The target is a SpoU-type tRNA/rRNA methyltransferase domain from Lentisphaerota: MQEGDRTTPVSSAVLPVVVVLDSLRSAFNVGNIFRLAEATRVERIVTCGCTATPPHPKLAKTARGCDASVPCRHVDTAAVALDELHQQGYAVYGVETAATAEVIWKAAWRLPAAIVFGNEALGISHEALARCDGFVRLPCFGTKNSINVGNCAAVVLYQVLGQWLAGREV

The starting design is a 63-residue minibinder: MLSDEQKRAFARLFVDMQVDFWEEAKKEDPGLDLADYIERAMMQLIPEDMFEFVREEYRKYLQ

Co-folded model of the target and the binder:
């Protein structure tokens, strides 16, 4: 049974975004991303590589029940996941975190979109980068390039939500 | 455009996440002040029009 078959009020439309987690090391961060995904009503999360996938005790600790409600599947590599999403018509965006990156506020999302978040230390895998149609970059105002991936997800998902809601009102 | 209700929902979630991160960070730096931690995170990451929503949420947390 598909998660999207539930009785949905008119005001509860699904954000046409799939979140792809490319080898995140921290189940703690993955759990927080589940909370963000539930709050923004993304379609689903795809976990890749070593990314913790429900059921998972450490993930559940920060997911606060959202690991039960957000659709999620595991795929061995981000490359495979992104090839499938391209075939389904998703535009693929990679999230970069860099000290000098452009502010994401200029991003104009093509929807439906797949949004890729990468390993905390290594970033997005080479093969997944090759499959990105575009990149969203977050500002980093300090000398440390240590923005938590959960915080990156919060900024990105709420920015795309804002764009999507604005388009629906016009 | 996010409604005020949606902005408050984001602020609650953002603050809850910062508390979780701060609890982990305190293990290596016990002197970290929660309000300072949240202020630095929001000034780095979110638009200025969200700041007071976030402040309202974390002030409730500090009571």

The site is largely helical. The binder's first helix runs along target Phe28, Asn32, Arg35, Leu36 and the stretch from Gly150 to Tyr158, while its second helix and the following loop reach target Ile147, Val155 and Trp105. All structures and binding outcomes here are computed, not measured. Substitutions are always in the binder.

In the first trial, the Leu13→Trp + Asp16→Glu variant is predicted to bind worse than the starting design. Leu13 lies against target Arg35 and Leu36, and Asp16 forms a salt bridge with Arg35. The variant has no reliable placement, perhaps because the larger side chains crowd this patch.

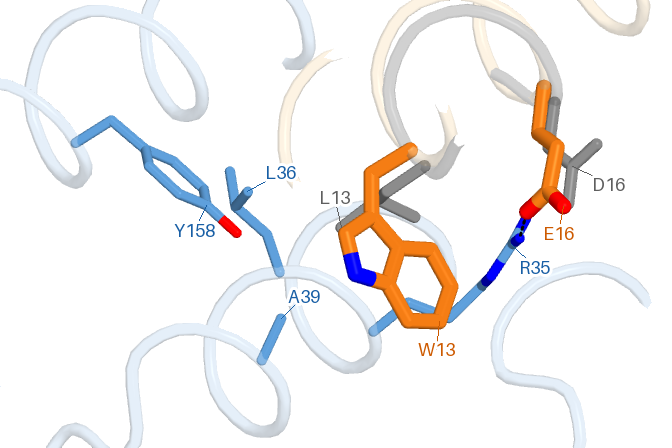
Leu13→Trp + Asp16→Glu near target Arg35 and Leu36, with old side chains gray, new ones orange and target residues blue. Throughout, dashed lines are the polar contacts of just the one model drawn; the description keeps to bonds found in a majority of the models.

According to the model, Met17→Leu + Leu45→Glu probably impairs recognition. Met17 in helix 1 rests on target Asn32, Leu36 and Gly150, and Leu45 in helix 2 on target Ile147, Asn151 and Val155. The binding mode becomes uncertain; branching at 17 or charge at 45 could be responsible.

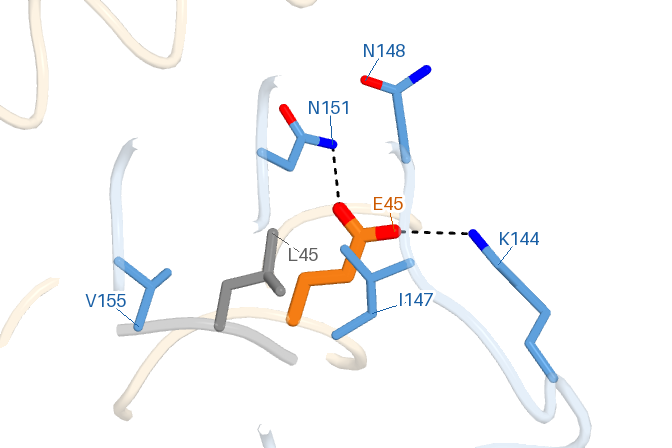
Leu45→Glu beside target Ile147, Asn151 and Val155.

Asp20→Tyr + Leu45→Glu is expected to weaken the complex greatly. Asp20 in helix 1 pairs with target Arg35 and Arg64, charge partners that tyrosine cannot satisfy in the same way. With Leu45 also replaced, no dependable arrangement emerges.

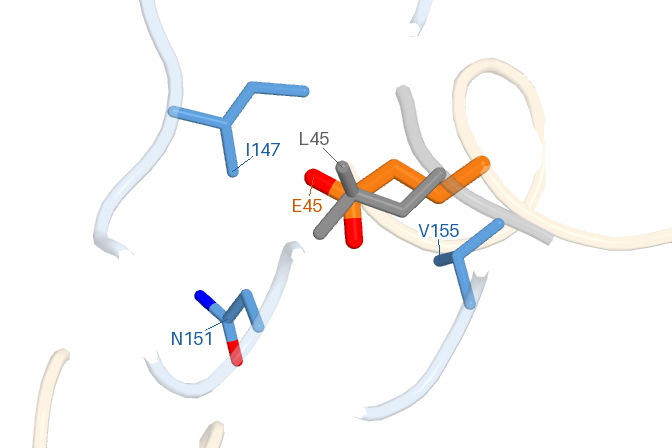
Leu45→Glu with target Ile147, Asn151 and Val155.

For Arg40→Lys + Phe51→Lys, predicted affinity improves, and both substitutions are carried forward. Neither position, in helices 2 and 3 respectively, touches the target consistently before or after. Binder Leu2 gains contact with target Gly162, but the contacts offer no direct explanation.

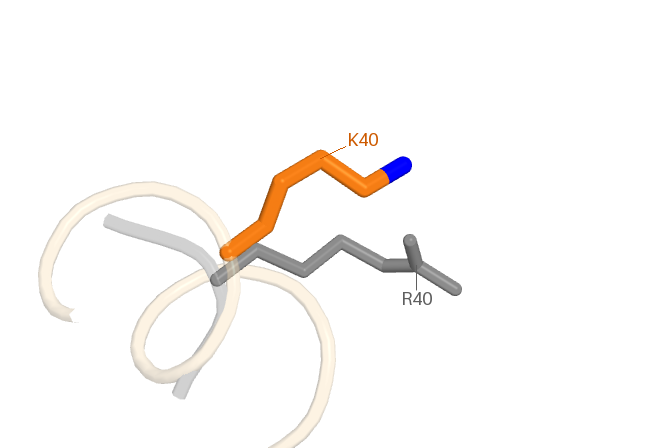
Arg40→Lys, with no target residue near enough to draw.

The Leu2→Thr + Glu24→Gln variant is predicted to associate less readily than the best design so far. Leu2, in the N-terminal loop, covers target Tyr158, Leu161 and Gly162. Threonine loses this packing, and binder Met1 loses its backbone hydrogen bond to Gly162. Position 24 stays on target Phe28, so the smaller, more polar residue at 2 is the likelier cause.

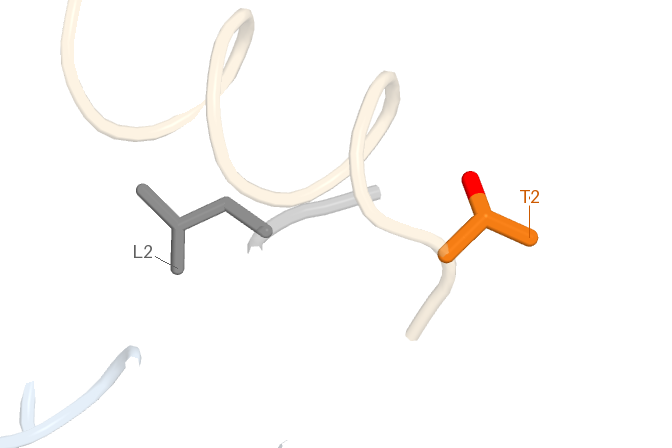
Leu2→Thr, with the old binder laid onto the new pose and no target residue in range.

Gln44→Arg + Leu45→Glu leaves the design a weaker binder in the model. Position 44 remains marginal, grazing target Phe141. Glu45 gives up leucine's contacts with target Leu138, Ile147 and Asn151 and only brushes Trp105, suggesting that a carboxylate suits this largely nonpolar patch poorly.

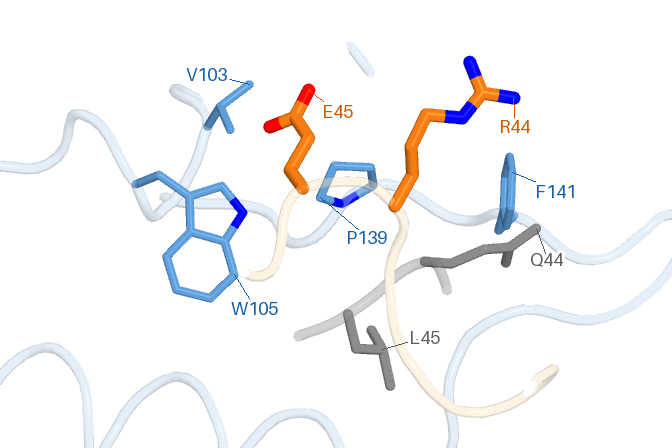
Gln44→Arg + Leu45→Glu near target Trp105, Pro139 and Phe141, with the old binder laid onto the new pose.

For Gln6→Ile + Lys51→Phe, the computed interface binds worse. Ile6 in helix 1 settles against target Tyr158 and Leu165, which glutamine only skims, and the restored Phe51 makes no lasting contact. However, binder Met1 loses its hydrogen bond to target Gly162, and Leu2 leaves target Leu161, possibly outweighing the new packing.

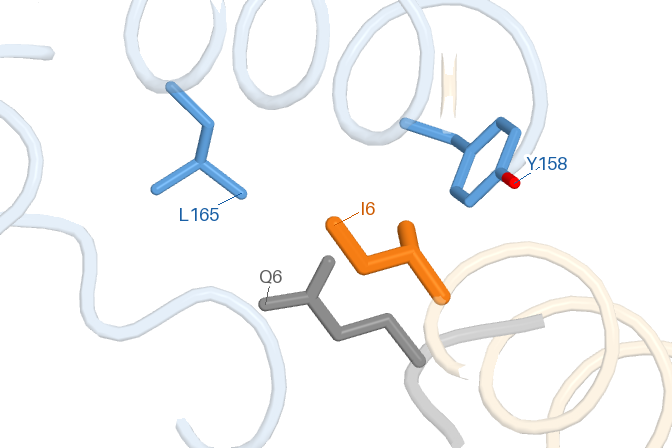
Gln6→Ile beside target Tyr158 and Leu165.

In the model, Gln6→Phe + Ile46→Met probably leaves recognition about the same, and it is not retained. Phe6 rests on target Tyr158 and Leu161, while loop position 46 trades a glancing contact with target Val155 for one with Trp105. The binder shifts: Met1 hydrogen-bonds to target Glu169 instead of Gly162, Phe10 reaches target Leu36, and Glu24 leaves target Phe28. Gains and losses appear to cancel.

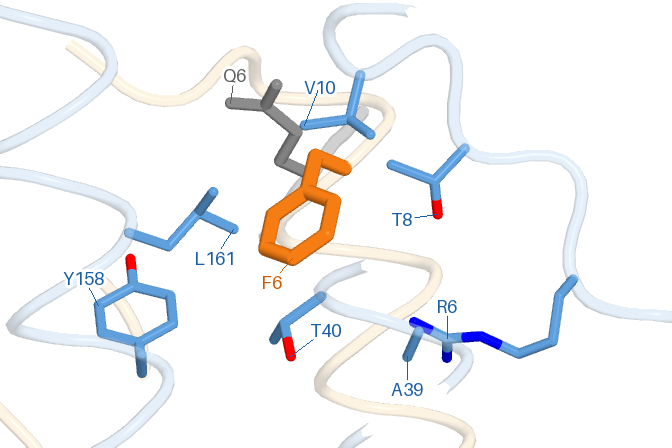
Gln6→Phe near target Tyr158 and Leu161.

Phe10→Ile + Ile46→Leu is expected to destabilize the complex severely. Phe10 in helix 1 sits against target Ala154 and Tyr158, whereas Ile46 hardly reaches target Val155. The variant cannot be placed reliably, more plausibly because of the lost ring than the peripheral change.

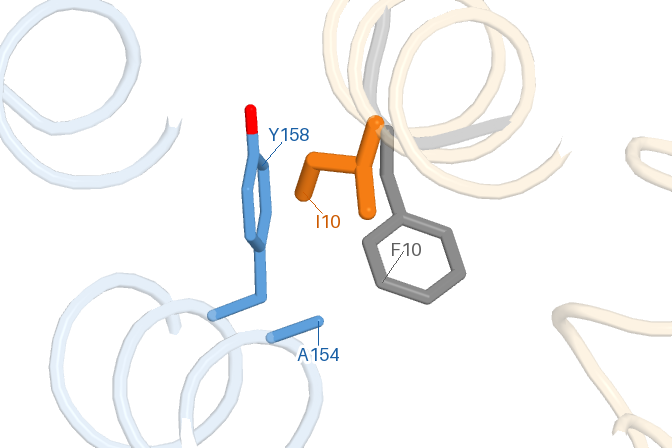
Phe10→Ile near target Ala154 and Tyr158, laid onto the earlier pose.

With Phe10→Leu + Leu45→Glu, predicted affinity is heavily compromised, and the binding mode is unresolved. Leucine keeps position 10 nonpolar but lacks a flat face for target Tyr158. The accompanying charge at 45 prevents assigning the loss to either position.

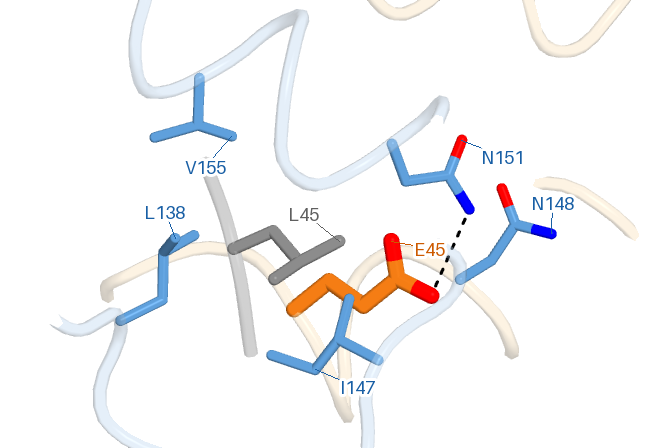
Leu45→Glu among target Leu138, Ile147, Asn151 and Val155.

The Phe10→His + Met17→Gln variant is modelled as associating far less readily, with no well-defined orientation. Both replacements roughly preserve shape but add polarity, which likely disfavors burial against target Ala154 and Leu36, respectively.

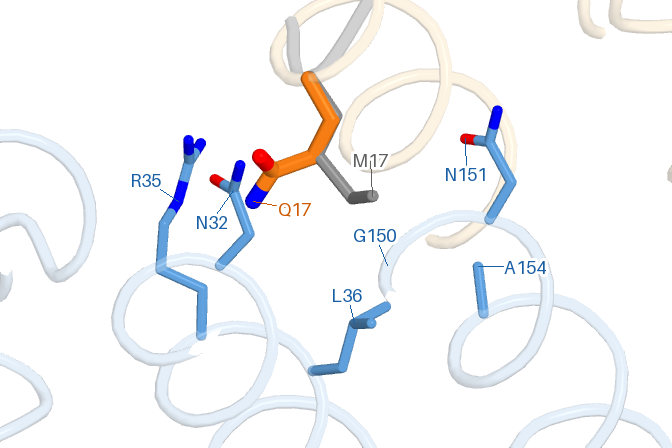
Met17→Gln near target Asn32, Leu36 and Gly150, laid onto the earlier pose.

Phe10→Glu + Phe21→Ser yields a much weaker predicted binder whose position is uncertain. Helix 1 loses the ring facing target Ala154 and Tyr158 and the one facing target Asn148. Neither a charged nor a small polar residue is likely to replace that packing.

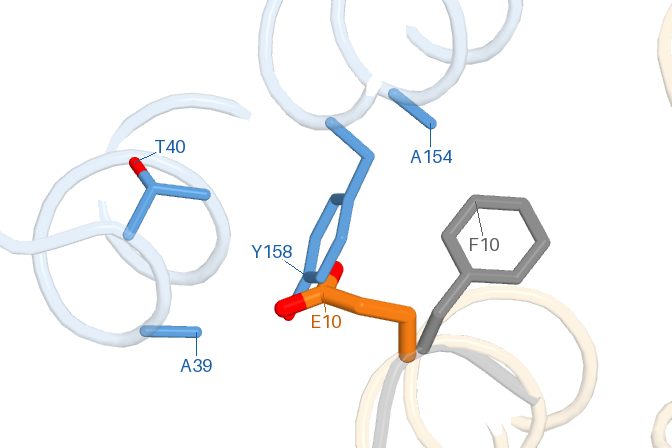
Phe10→Glu near target Ala154 and Tyr158, laid onto the earlier pose.

For Asp20→Leu + Phe21→Lys, the modelled interface binds far worse and has no trustworthy geometry. Leucine cannot keep Asp20's salt bridge to target Arg64, and lysine replaces the ring on target Asn148 with positive charge near an already basic patch.

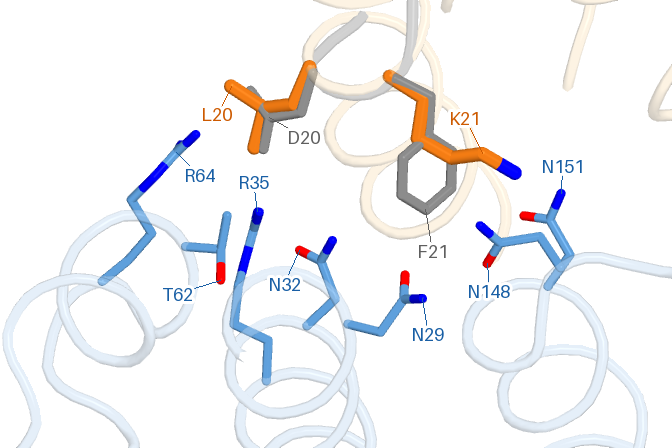
Asp20→Leu + Phe21→Lys near target Arg35, Arg64 and Asn148, laid onto the earlier pose.

By prediction, Met1→Arg + Met17→Lys probably impairs recognition severely, leaving no credible placement. Met1 bonds to target Gly162 through its backbone, which arginine could also do. The likelier problem is a charge where Met17 nestles against target Asn32, Leu36 and Gly150.

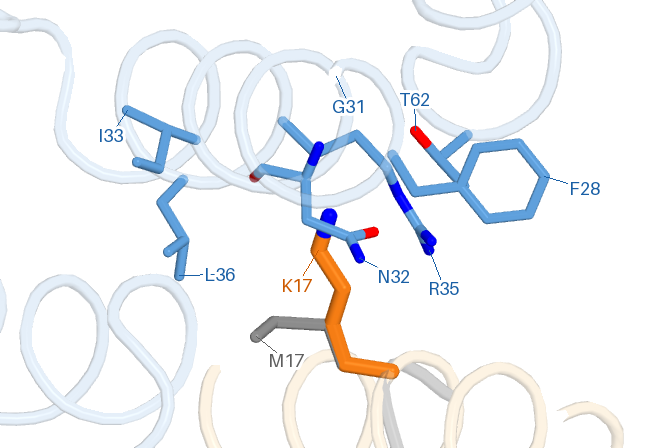
Met17→Lys near target Asn32, Arg35 and Leu36, laid onto the earlier pose.

Met1→Tyr + Gln18→Ser is expected to strengthen the complex, and both are kept. Tyr1 preserves the backbone bond to target Gly162, and Ser18 in helix 1 still hydrogen-bonds to target Asn151. Binder Phe10 gains target Val155, while new hydrogen bonds join the Phe14 backbone to Asn151 and binder Tyr37 to the target Asn148 backbone, although binder Asp16 loses a salt bridge to target Arg64. The shorter serine may allow closer seating, but its effect is not isolated.

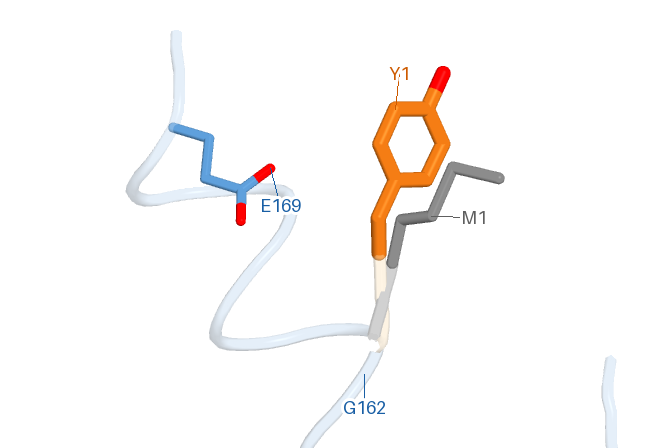
Met1→Tyr near target Gly162 and Glu169.

For Glu24→Tyr + Gln44→Glu, predicted affinity rises, and this becomes the best design so far. Tyr24 keeps the helix 1 contact with target Phe28, now ring against ring. Glu44 retains target Pro139 and adds Ile147. Either change could supply the gain.

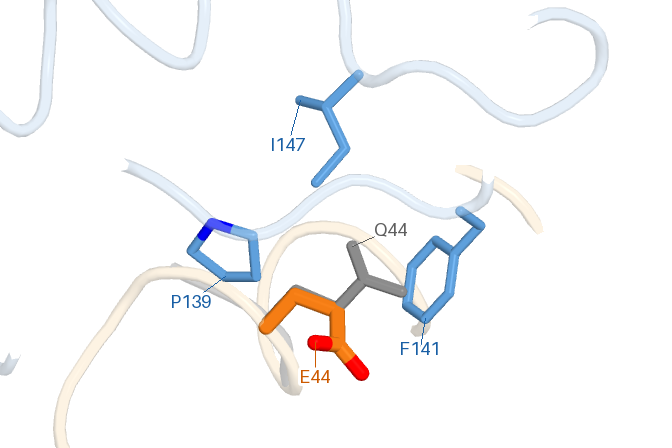
Gln44→Glu near target Pro139, Phe141 and Ile147.

The Tyr1→Phe + Met50→Trp variant is predicted to associate about as readily as the best design so far, and is not adopted. Phe1 keeps the backbone bond to target Gly162. In helix 3, Trp50 lies on target Tyr158 and Gln159 rather than Trp105, and binder Leu45 and Ile46 also lose interactions with Trp105, an apparently even exchange.

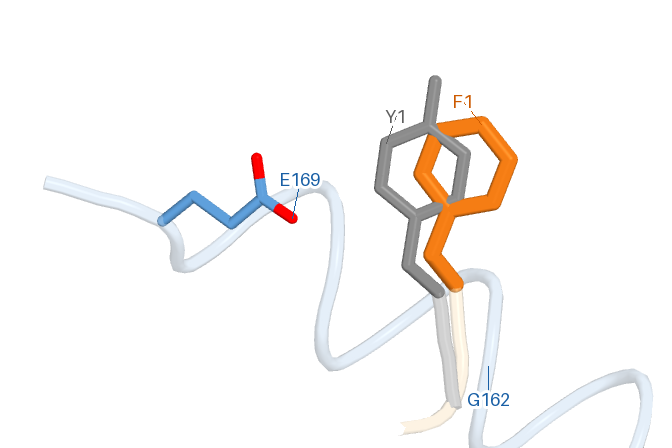
Tyr1→Phe near target Gly162 and Glu169.

Phe14→Tyr + Glu44→Phe makes a much weaker binder in the model. Tyr14 in helix 1 keeps its interactions with target Asn151 but trades Val155 for Ala154. Phe44 keeps target Pro139 and swaps Ile147 for Cys140 and Phe141. Although binder Met42 gains contact with Asn151, binder Tyr37 loses its packing there and its hydrogen bonds to Asn148 and Asn151, suggesting that the added bulk disrupts this polar network.

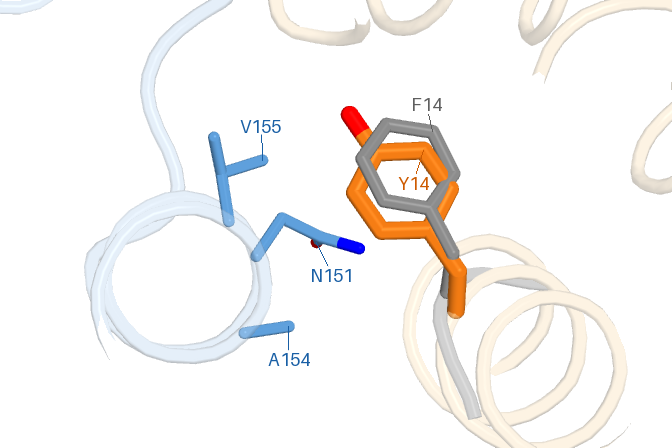
Phe14→Tyr beside target Asn151, Ala154 and Val155.

The best design overall carries Met1→Tyr + Gln18→Ser + Glu24→Tyr + Arg40→Lys + Gln44→Glu + Phe51→Lys. It has a confidently modelled interface and is predicted to bind far better than the start.

Its sequence is: YLSDEQKRAFARLFVDMSVDFWEYAKKEDPGLDLADYIEKAMMELIPEDMKEFVREEYRKYLQ

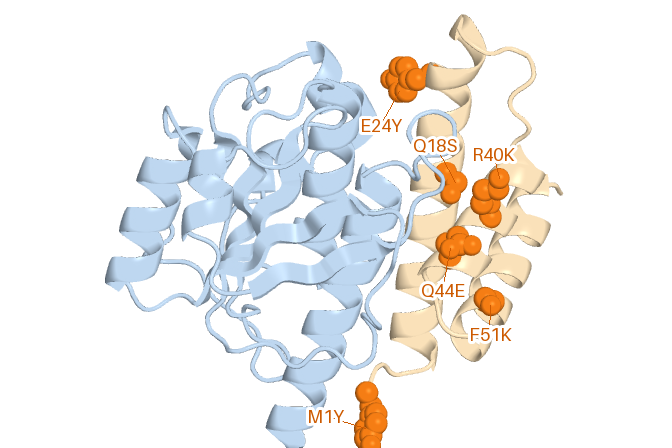
The final complex, with the target pale blue, the binder pale orange and side chains that differ from the start as orange spheres.

Because substitutions come in pairs, individual preferences remain inferences. The predictions favor a nonpolar core on the binder: Phe10 against target Ala154, Val155 and Tyr158; unbranched Met17 against target Asn32, Leu36 and Gly150; and Leu45 against target Leu138, Ile147 and Val155. Leu2, Leu13 and Phe21 extend this packing, and binder residues 45–47 and 50 engage target Trp105.

The favored polar contacts are Asp16 and Asp20 with target Arg35, and hydrogen bonds from Ser18, Tyr37 and the Phe14 backbone to target Asn151. Position 1 binds through its backbone and accepts either tyrosine or phenylalanine. At the edges, the predictions favor Tyr24 together with Glu44, and away from the interface, lysines at 40 and 51.

They disfavor charge at 10, 17, 21 or 45, replacing the Phe10 or Phe21 rings, removing the acid at 20, and added bulk at 13 and 16 or at 14 and 44. New packing at 6 or 50 brings no predicted gain in variants that lose existing contacts.